User: An exposed phenylalanine stands on a strand of my target, a Nudix hydrolase domain-containing protein from Halobacteria.

The target sequence is MTEFESVAAKVDSHAAVGITNDDGEVLLMNDGSHGWTLIAFPVDPTEDWTAVTRQEAESLLDVTVVLERIETVRRIDFHPESDNDQRFSIYHVIFNASIEGDVVVAESETTTDEDLTLKWFDSVPDNQEDEVADDIERFLEA

The starting minibinder is MRRREREELSWEERRVLELLEEVFGERWVVVEFVFDSEDGLEIEGLIAFLDELEEQSSDEELKEFIREVKEILRGR

In silico complex, binder last:
């Protein structure tokens, strides 16, 4: 296993999904580790990104999810300062999506270690990294 | 594409950078390329970037995903 493969085993690319409702709110998740973010999933670059993202979102939300379009595609390259030809890359993709059905949202955290919470927000939550805040804000200016 | 400063990095990006520097024992840098449909970024430049990303990948499914993005960008 190369050093790159060792790093890749510890690092994920991600897909995120922006879902809004008729009140102009965006659906966010909180898994206890990252604060409130867009709904997001790790995706192995070898997978079918659209199929995996739809399947994971439908599983999480228990409603039909339709991926409408791609909002952003980011490629983040890491390379040695001394060598521009050696690089390690991760990808972050944001989809715009819609749902068919009602998502169950909680006023409080669920009680299990594997639980996460879902909530509609009409504004960017406090204490977010700039990048996370920017991603959320895309869906609030509709 | 732009070089990112360490202070600009997200928590995840910093973790990756630090891991790479630990494993390889030298300083690394971060460069970012972004397609952003709301900003109306220059589509031909973004397509060229995606062509390079596709060419560099050995993964056929990632290549197919990149091709789908390019089709969307072209109109498409």
């Amino acid at each position: 296993m190369t050093e790159f493969e060792s790093v890749a085993a510890k690092v994920d690319s991600h897909a995120a999904v922006g879902i809004t409702n008729d009140d102009g709110e965006v659906l966010l998740m909180n898994d206890g580790s990252h604060g409130w973010t867009l709904i997001a999933f790790p995706v192995d670059p070898t997978e079918d990104w659209t199929a995996v993202t739809r399947q994971e979102a439908e599983s999480l939300l228990d409603v039909t999810v339709v991926l409408e379009r791609i909002e952003t595609v980011r490629r983040i390259d890491f390379h040695p300062e001394s060598d521009n030809d050696q690089r390690f890359s991760i990808y972050h993709v944001i989809f715009n999506a819609s749902i068919e059905g009602d998502v169950v949202v909680a006023e409080s955290e669920t009680t299990t270690d594997e639980d996460l919470t879902l909530k509609w927000f009409d504004s960017v939550p406090d204490n977010q990294e700039d990048e996370v805040a920017d991603d959320i804000e895309r869906f609030l200016e509709a | 594409m732009r070089r990112r400063e360490r202070e600009e990095l997200s928590w995840e990006e910093r973790r990756v950078l630090e891991l790479l520097e630990e494993v390889f024992g030298e300083r690394w840098v971060v460069v970012e390329f972004v397609f952003d449909s709301e900003d109306g970024l220059e589509i031909e430049g973004l397509i060229a970037f995606l062509d390079e990303l596709e060419e560099q990948s050995s993964d056929e499914e990632l290549k197919e995903f990149i091709r789908e993005v390019k089709e969307i960008l072209r109109g498409r």

How do they meet?

Reply: All structures and binding outcomes here come from computer prediction, with nothing measured experimentally. That phenylalanine is the target's Phe78, covered by the binder's Val16, Leu17, Leu20, Trp28 and Val30. The binder's strand pairs with the target's backbone from Glu71 to Glu81.

User: In the binder, glutamine in place of Arg3, leucine in place of Glu38 and glutamine in place of Asp59: keep or toss?

Reply: Toss; predicted binding worsens, and no reliable pose emerges. Arg3 loses its salt bridge to the target's Glu81, while the other positions had little contact. That loss may matter, but no mutation is isolated.

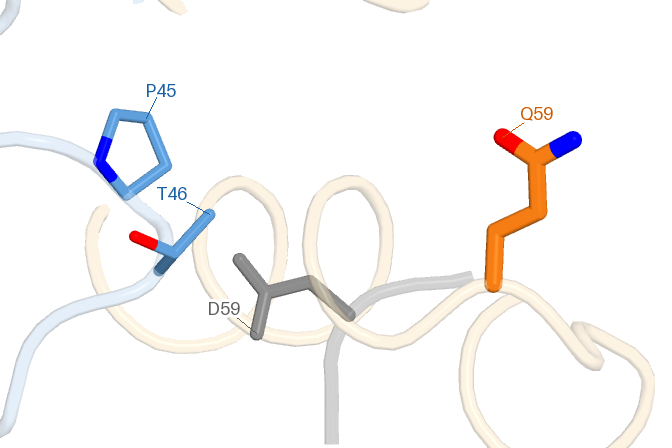
Glutamine in place of Asp59, laid onto the earlier pose near target Pro45 and Thr46, with the old side chain gray, the new orange and the target blue. These views use one predicted model apiece and draw its polar contacts as dashes; the text follows the consensus of the predictions, so the two can differ.

User: Are lysine in place of Arg15 and threonine in place of Glu38 neutral?

Reply: Yes, neutral in the prediction, so the start remains the current lead. Arg15's hydrogen bond to the backbone of target Lys10 disappears and seems dispensable. Position 38 goes from marginal contact to none that lasts.

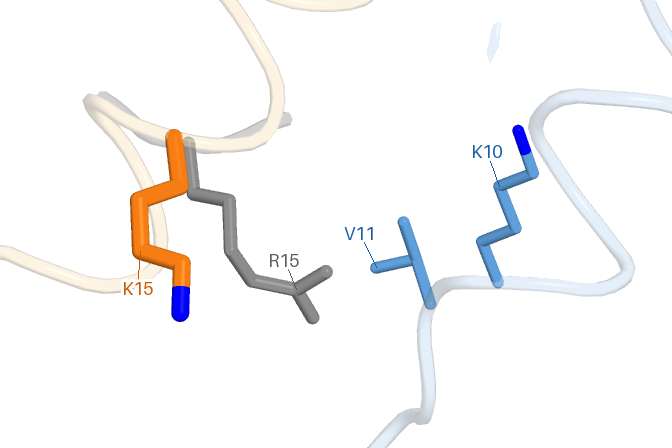
Lysine in place of Arg15, with target Lys10 and Val11.

User: Would serine in place of Gln56 and arginine in place of Gly75 make the binder better?

Reply: Probably not; predicted binding looks unchanged. Neither position holds the target before or after. The pose shifts, bringing binder Phe49 onto target Val73 and binder Asp59 to target Asp48 and Thr50, without benefit.

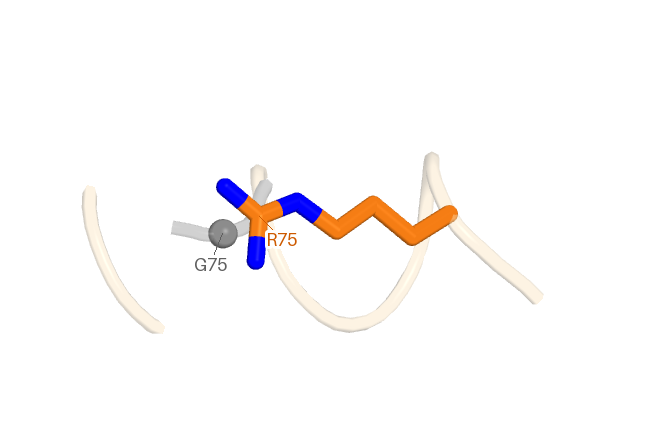
Arginine in place of Gly75, with the old binder laid onto the new pose and no target residue close enough to draw.

User: Does alanine in place of Leu53 weaken the binder?

Reply: Not weaker, just equivalent, by prediction. Leu53, in the second helix, rests on the target's Arg75 and Tyr91. Alanine loses that packing, which apparently contributes little.

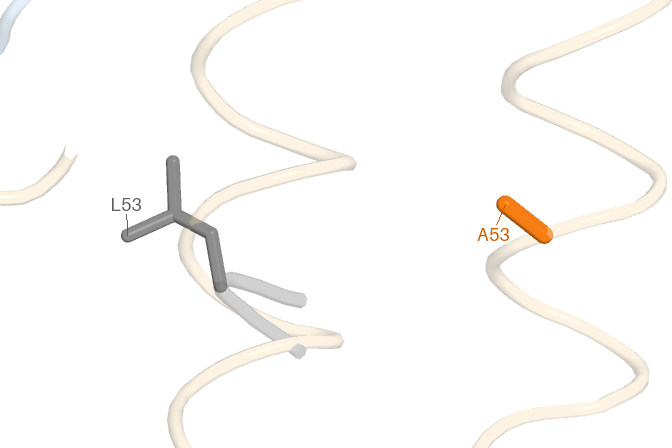
Alanine in place of Leu53, with the old binder laid onto the new pose and no target residue within drawing range.

User: With leucine in place of Phe49 and isoleucine in place of Leu53, is the complex more or less stable?

Reply: About equally stable, as modelled. Position 49 has no steady contact either way, and isoleucine gives up Leu53's packing just as alanine does.

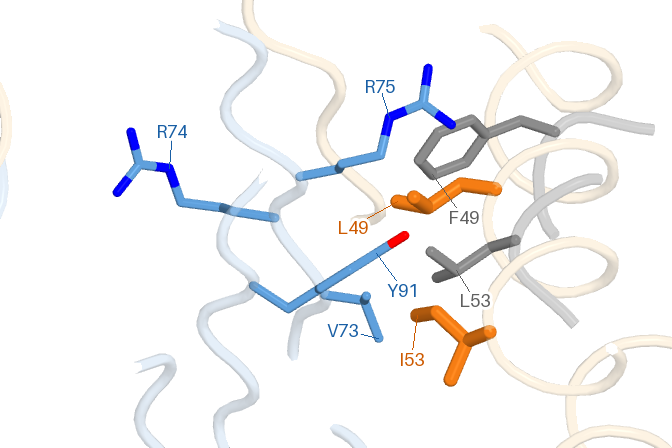
Leucine in place of Phe49 and isoleucine in place of Leu53, with the old binder laid onto the new pose, near target Val73, Arg75 and Tyr91.

User: Threonine in place of Val16 and leucine in place of Phe35: keep or toss?

Reply: Keep; predicted binding improves, making this the current lead. Threonine, shaped like valine, still packs on target Val11, Phe78 and Phe88, and Leu35 retains the backbone bond to target Val73. Binder Ile43 gains a backbone bond to target Glu68, but the mutated positions' contacts don't explain the improvement.

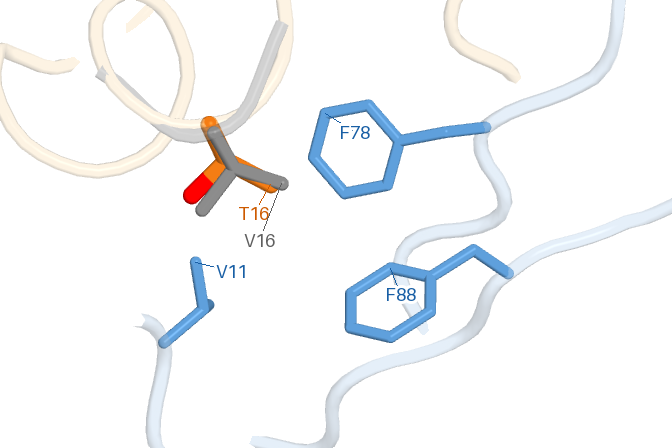
Threonine in place of Val16, with target Val11, Phe78 and Phe88.

User: Are lysine in place of Glu12 and isoleucine in place of Val30 neutral?

Reply: No, they are predicted to be detrimental, leaving the pose uncertain. Glu12 only grazes target His14, while Val30 packs on target Phe78. Either the charge reversal or crowding at that phenylalanine could be responsible.

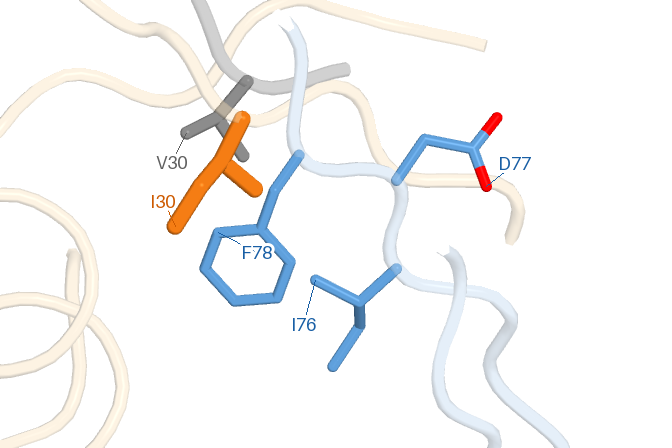
Isoleucine in place of Val30, with target Ile76, Asp77 and Phe78.

User: Would asparagine in place of Glu32 and glutamate in place of Phe33 improve it?

Reply: Probably not; the prediction looks worse, with no dependable pose. In the lead's strand, Glu32 forms a salt bridge with target Arg74, and Phe33 lies on target Arg75 and Asp77. Removing one charge and adding another near an aspartate could each hurt.

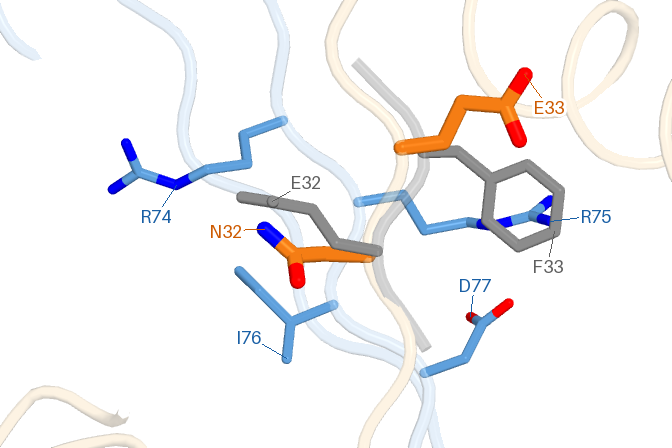
Asparagine in place of Glu32 and glutamate in place of Phe33, with target Arg74 through Asp77.

User: Does valine in place of Ser37 make a weaker binder?

Reply: Stronger, in fact, by prediction, and it becomes the current lead. This loop residue keeps its backbone bond to target Glu71 and now packs on target Ile70 and Glu71. Added nonpolar contact plausibly helps, although binder Leu41 loses a backbone bond to that isoleucine.

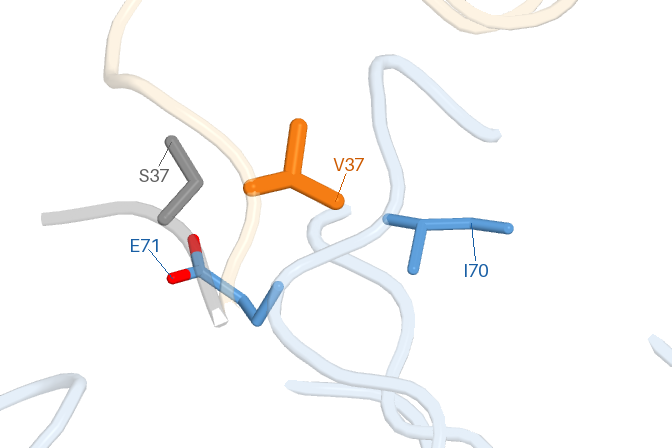
Valine in place of Ser37, with target Ile70 and Glu71.

User: With tyrosine in place of Val29, is the complex more or less stable?

Reply: Predicted stability is about equal, so valine stays. Tyrosine preserves the strand's contacts with target His79 and Glu81 and reaches target Pro80. Binder Arg27 loses its salt bridge to that glutamate, perhaps cancelling the gain.

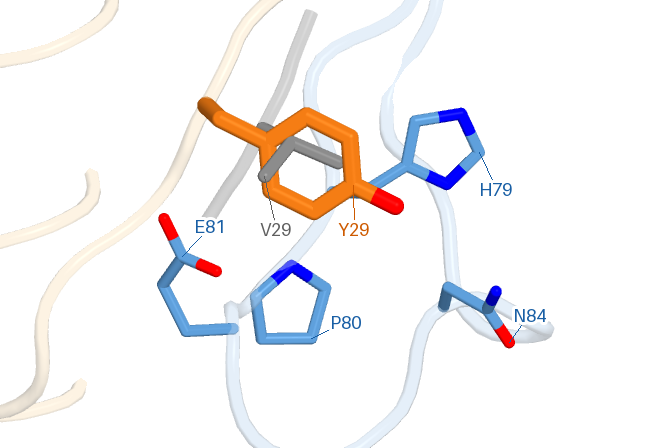
Tyrosine in place of Val29, with target His79, Pro80, Glu81 and Asn84.

User: Tyrosine in place of Val29, proline in place of Glu38 and valine in place of Leu73: keep or toss?

Reply: Keep; predicted binding improves greatly, and all three enter the current lead. Tyr29 now also hydrogen-bonds to target Asn84. Position 38, previously without steady contact, makes a backbone bond to target Arg69, while position 73 largely withdraws from target Ile70. Proline may stiffen its loop. Since tyrosine alone is neutral, the gain presumably needs at least one of its companions.

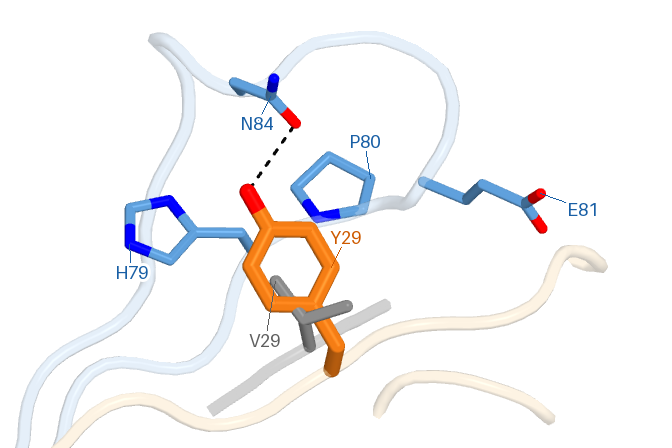
Tyrosine in place of Val29, beside target His79, Pro80, Glu81 and Asn84.

User: Are methionine in place of Leu20 and tyrosine in place of Leu35 neutral?

Reply: No, they are detrimental in the prediction. Methionine keeps target Val7 and Phe88 but loses Phe78, and binder Thr16 slips off target Phe88. Position 35 retains its backbone bonds, so a loosened hydrophobic cluster is the likelier, though unproven, cause.

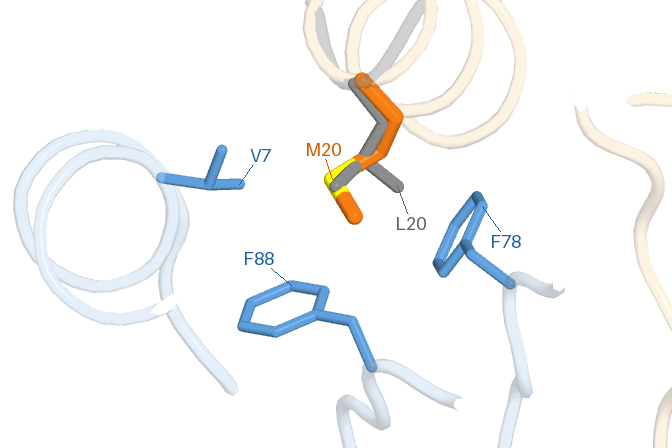
Methionine in place of Leu20, with target Val7, Phe78 and Phe88.

User: Would leucine in place of Phe33 and tryptophan in place of Ile43 make it better?

Reply: Probably, yes; predicted binding improves, and both join the current lead. Leu33 preserves the contacts with target Arg75. Ile43, in the second helix, touches target Glu68, Arg69 and Phe95. Tryptophan adds target Thr50, Leu67 and Ile70, with hydrogen bonds to the backbone of target Leu67 and Glu68. Its broad ring may explain the gain, though it isn't tried alone.

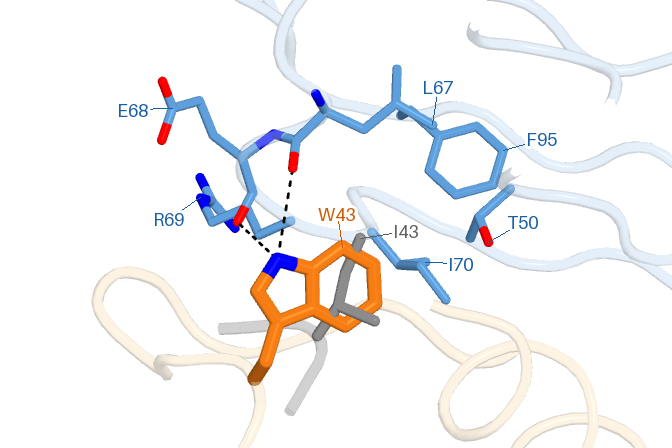
Tryptophan in place of Ile43, with target Thr50, Leu67 through Ile70, and Phe95.

User: Does aspartate in place of Glu61 weaken it?

Reply: No, it is predicted to be equivalent. The shorter side chain gives up a salt bridge to target Arg75 but also escapes the like charge of target Asp77, possibly an even trade.

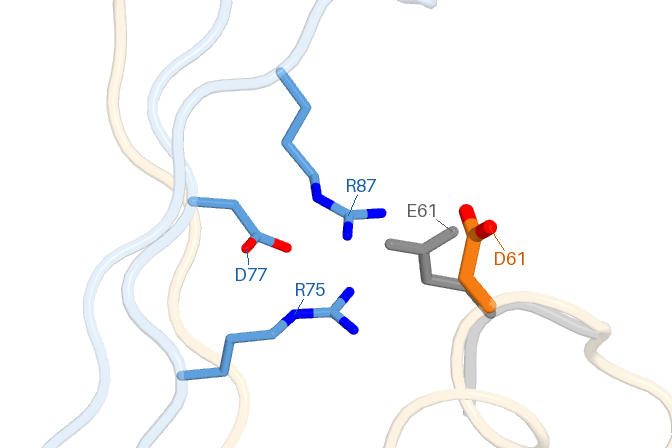
Aspartate in place of Glu61, with target Arg75, Asp77 and Arg87.

User: With glutamine in place of Trp28, lysine in place of Tyr29 and tryptophan in place of Leu33, is the complex more or less stable?

Reply: Far less stable, as modelled. Positions 28 and 29 lose their hold on target Phe78 through Glu81, and position 33 trades its pairing with target Arg75 for packing on target Val73. The strand seems displaced, whether through lost aromatic rings or added bulk.

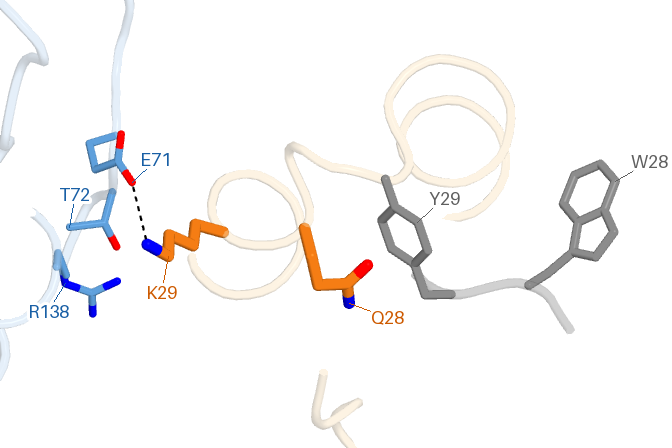
Glutamine in place of Trp28 and lysine in place of Tyr29, with the old binder laid onto the new pose, near target Glu71, Thr72 and Arg138.

User: Aspartate in place of Glu32 and serine in place of Asp36: keep or toss?

Reply: Toss; computed binding worsens. Asp32 still pairs with target Arg74, but serine gives up Asp36's salt bridge to target Arg138 and hydrogen bond to target Thr72. That makes position 36 the stronger suspect.

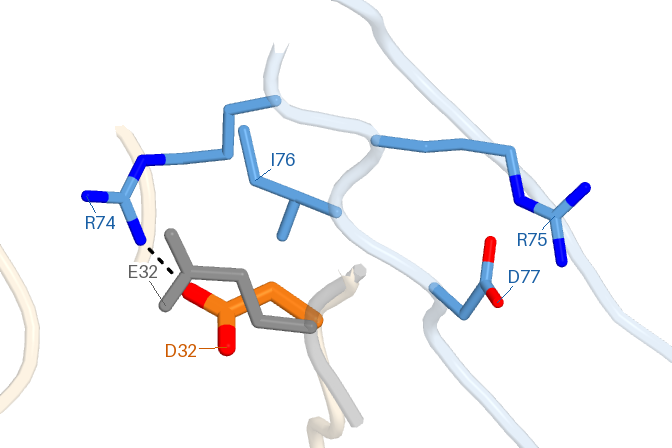
Aspartate in place of Glu32, with target Arg74 through Asp77.

User: Are valine in place of Leu19 and isoleucine in place of Glu68 neutral?

Reply: No, they are predicted to be strongly detrimental. Leu19 packs on target Val7 and Lys10, whereas the shorter valine only brushes Val7. In the third helix, isoleucine still touches target Tyr91 but cannot reproduce glutamate's hydrogen bond to it or salt bridge to target Arg75. Both losses may count.

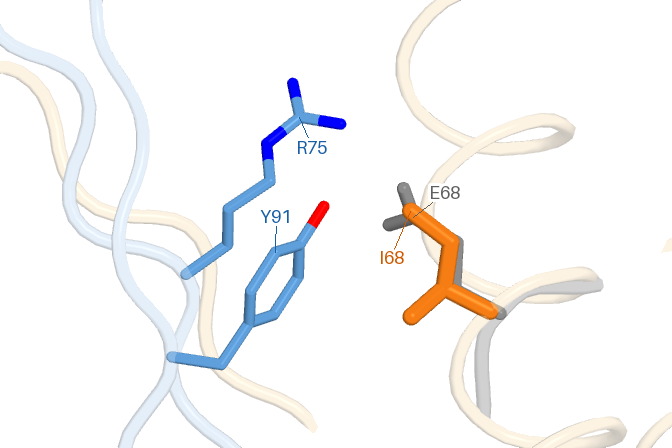
Isoleucine in place of Glu68, with target Arg75 and Tyr91.

User: Would lysine in place of Arg27 improve the binder?

Reply: Probably not; the prediction looks unchanged. This loop position bonds to target Glu81 through its backbone, which lysine supplies equally well.

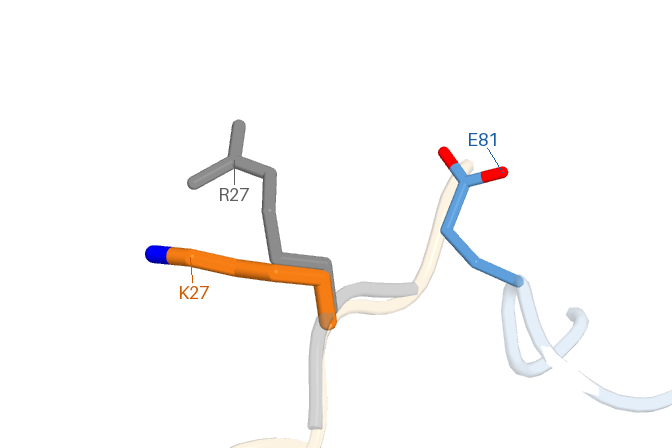
Lysine in place of Arg27, with target Glu81.

User: Do serine in place of Val37 and arginine in place of Gly75 make a weaker binder?

Reply: Not weaker, just equivalent in the prediction, so the lead stands. Serine swaps packing on target Ile70 for a hydrogen bond to its backbone. Arginine, where glycine scarcely touches, reaches the backbone of target Thr46 and Glu47. Those bonds may offset losing valine, or valine may now matter less.

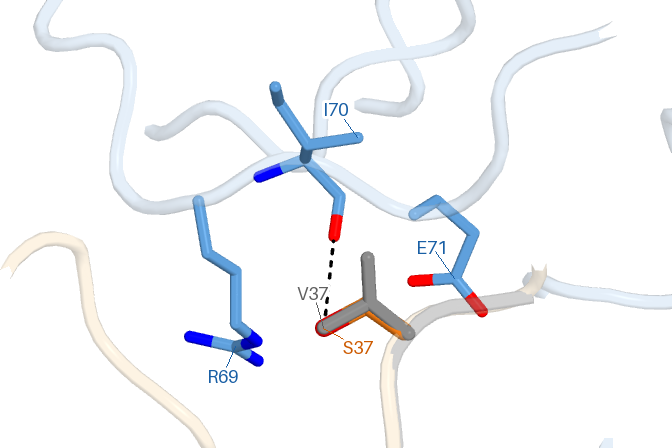
Serine in place of Val37, with target Arg69, Ile70 and Glu71.

User: Which design is best overall?

Reply: The one carrying Thr16, Tyr29, Leu33, Leu35, Val37, Pro38, Trp43 and Val73. It is predicted to bind far better than the start, with a confidently modelled interface.

Its sequence is MRRREREELSWEERRTLELLEEVFGERWYVVELVLDVPDGLEWEGLIAFLDELEEQSSDEELKEFIREVKEIVRGR

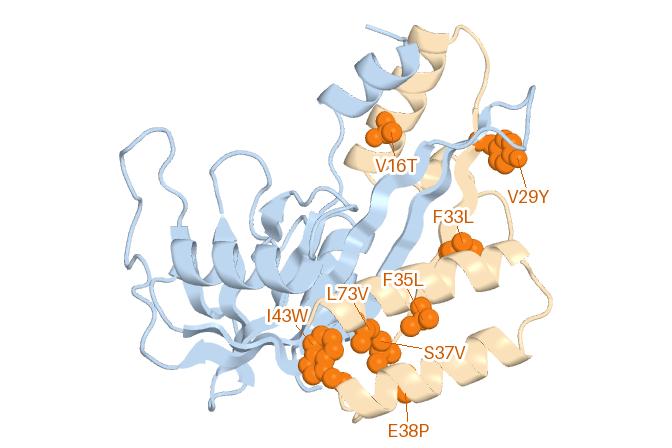
The final complex, with the target pale blue, the binder pale orange and side chains that differ from the start as orange spheres.

User: What does this target want from a binder?

Reply: The predictions favor a strand paired along the target's Glu71 to Glu81, with close packing around its Val7, Phe78 and Phe88 from binder Thr16, Leu19, Leu20, Trp28 and Val30. They favor acidic side chains at binder positions 32, 36 and 68, facing target Arg74, Arg138 and Arg75 respectively. The best design also puts tryptophan at 43 against target Ile70 and Phe95, valine and proline at 37 and 38, and tyrosine at 29 beside target Pro80. Binder positions 15, 27, 53 and 61 tolerate the substitutions tried.

Though the evidence comes from combined mutations, the predictions argue against disturbing the cluster around target Phe78, removing those acidic groups, or putting glutamate or tryptophan at binder position 33.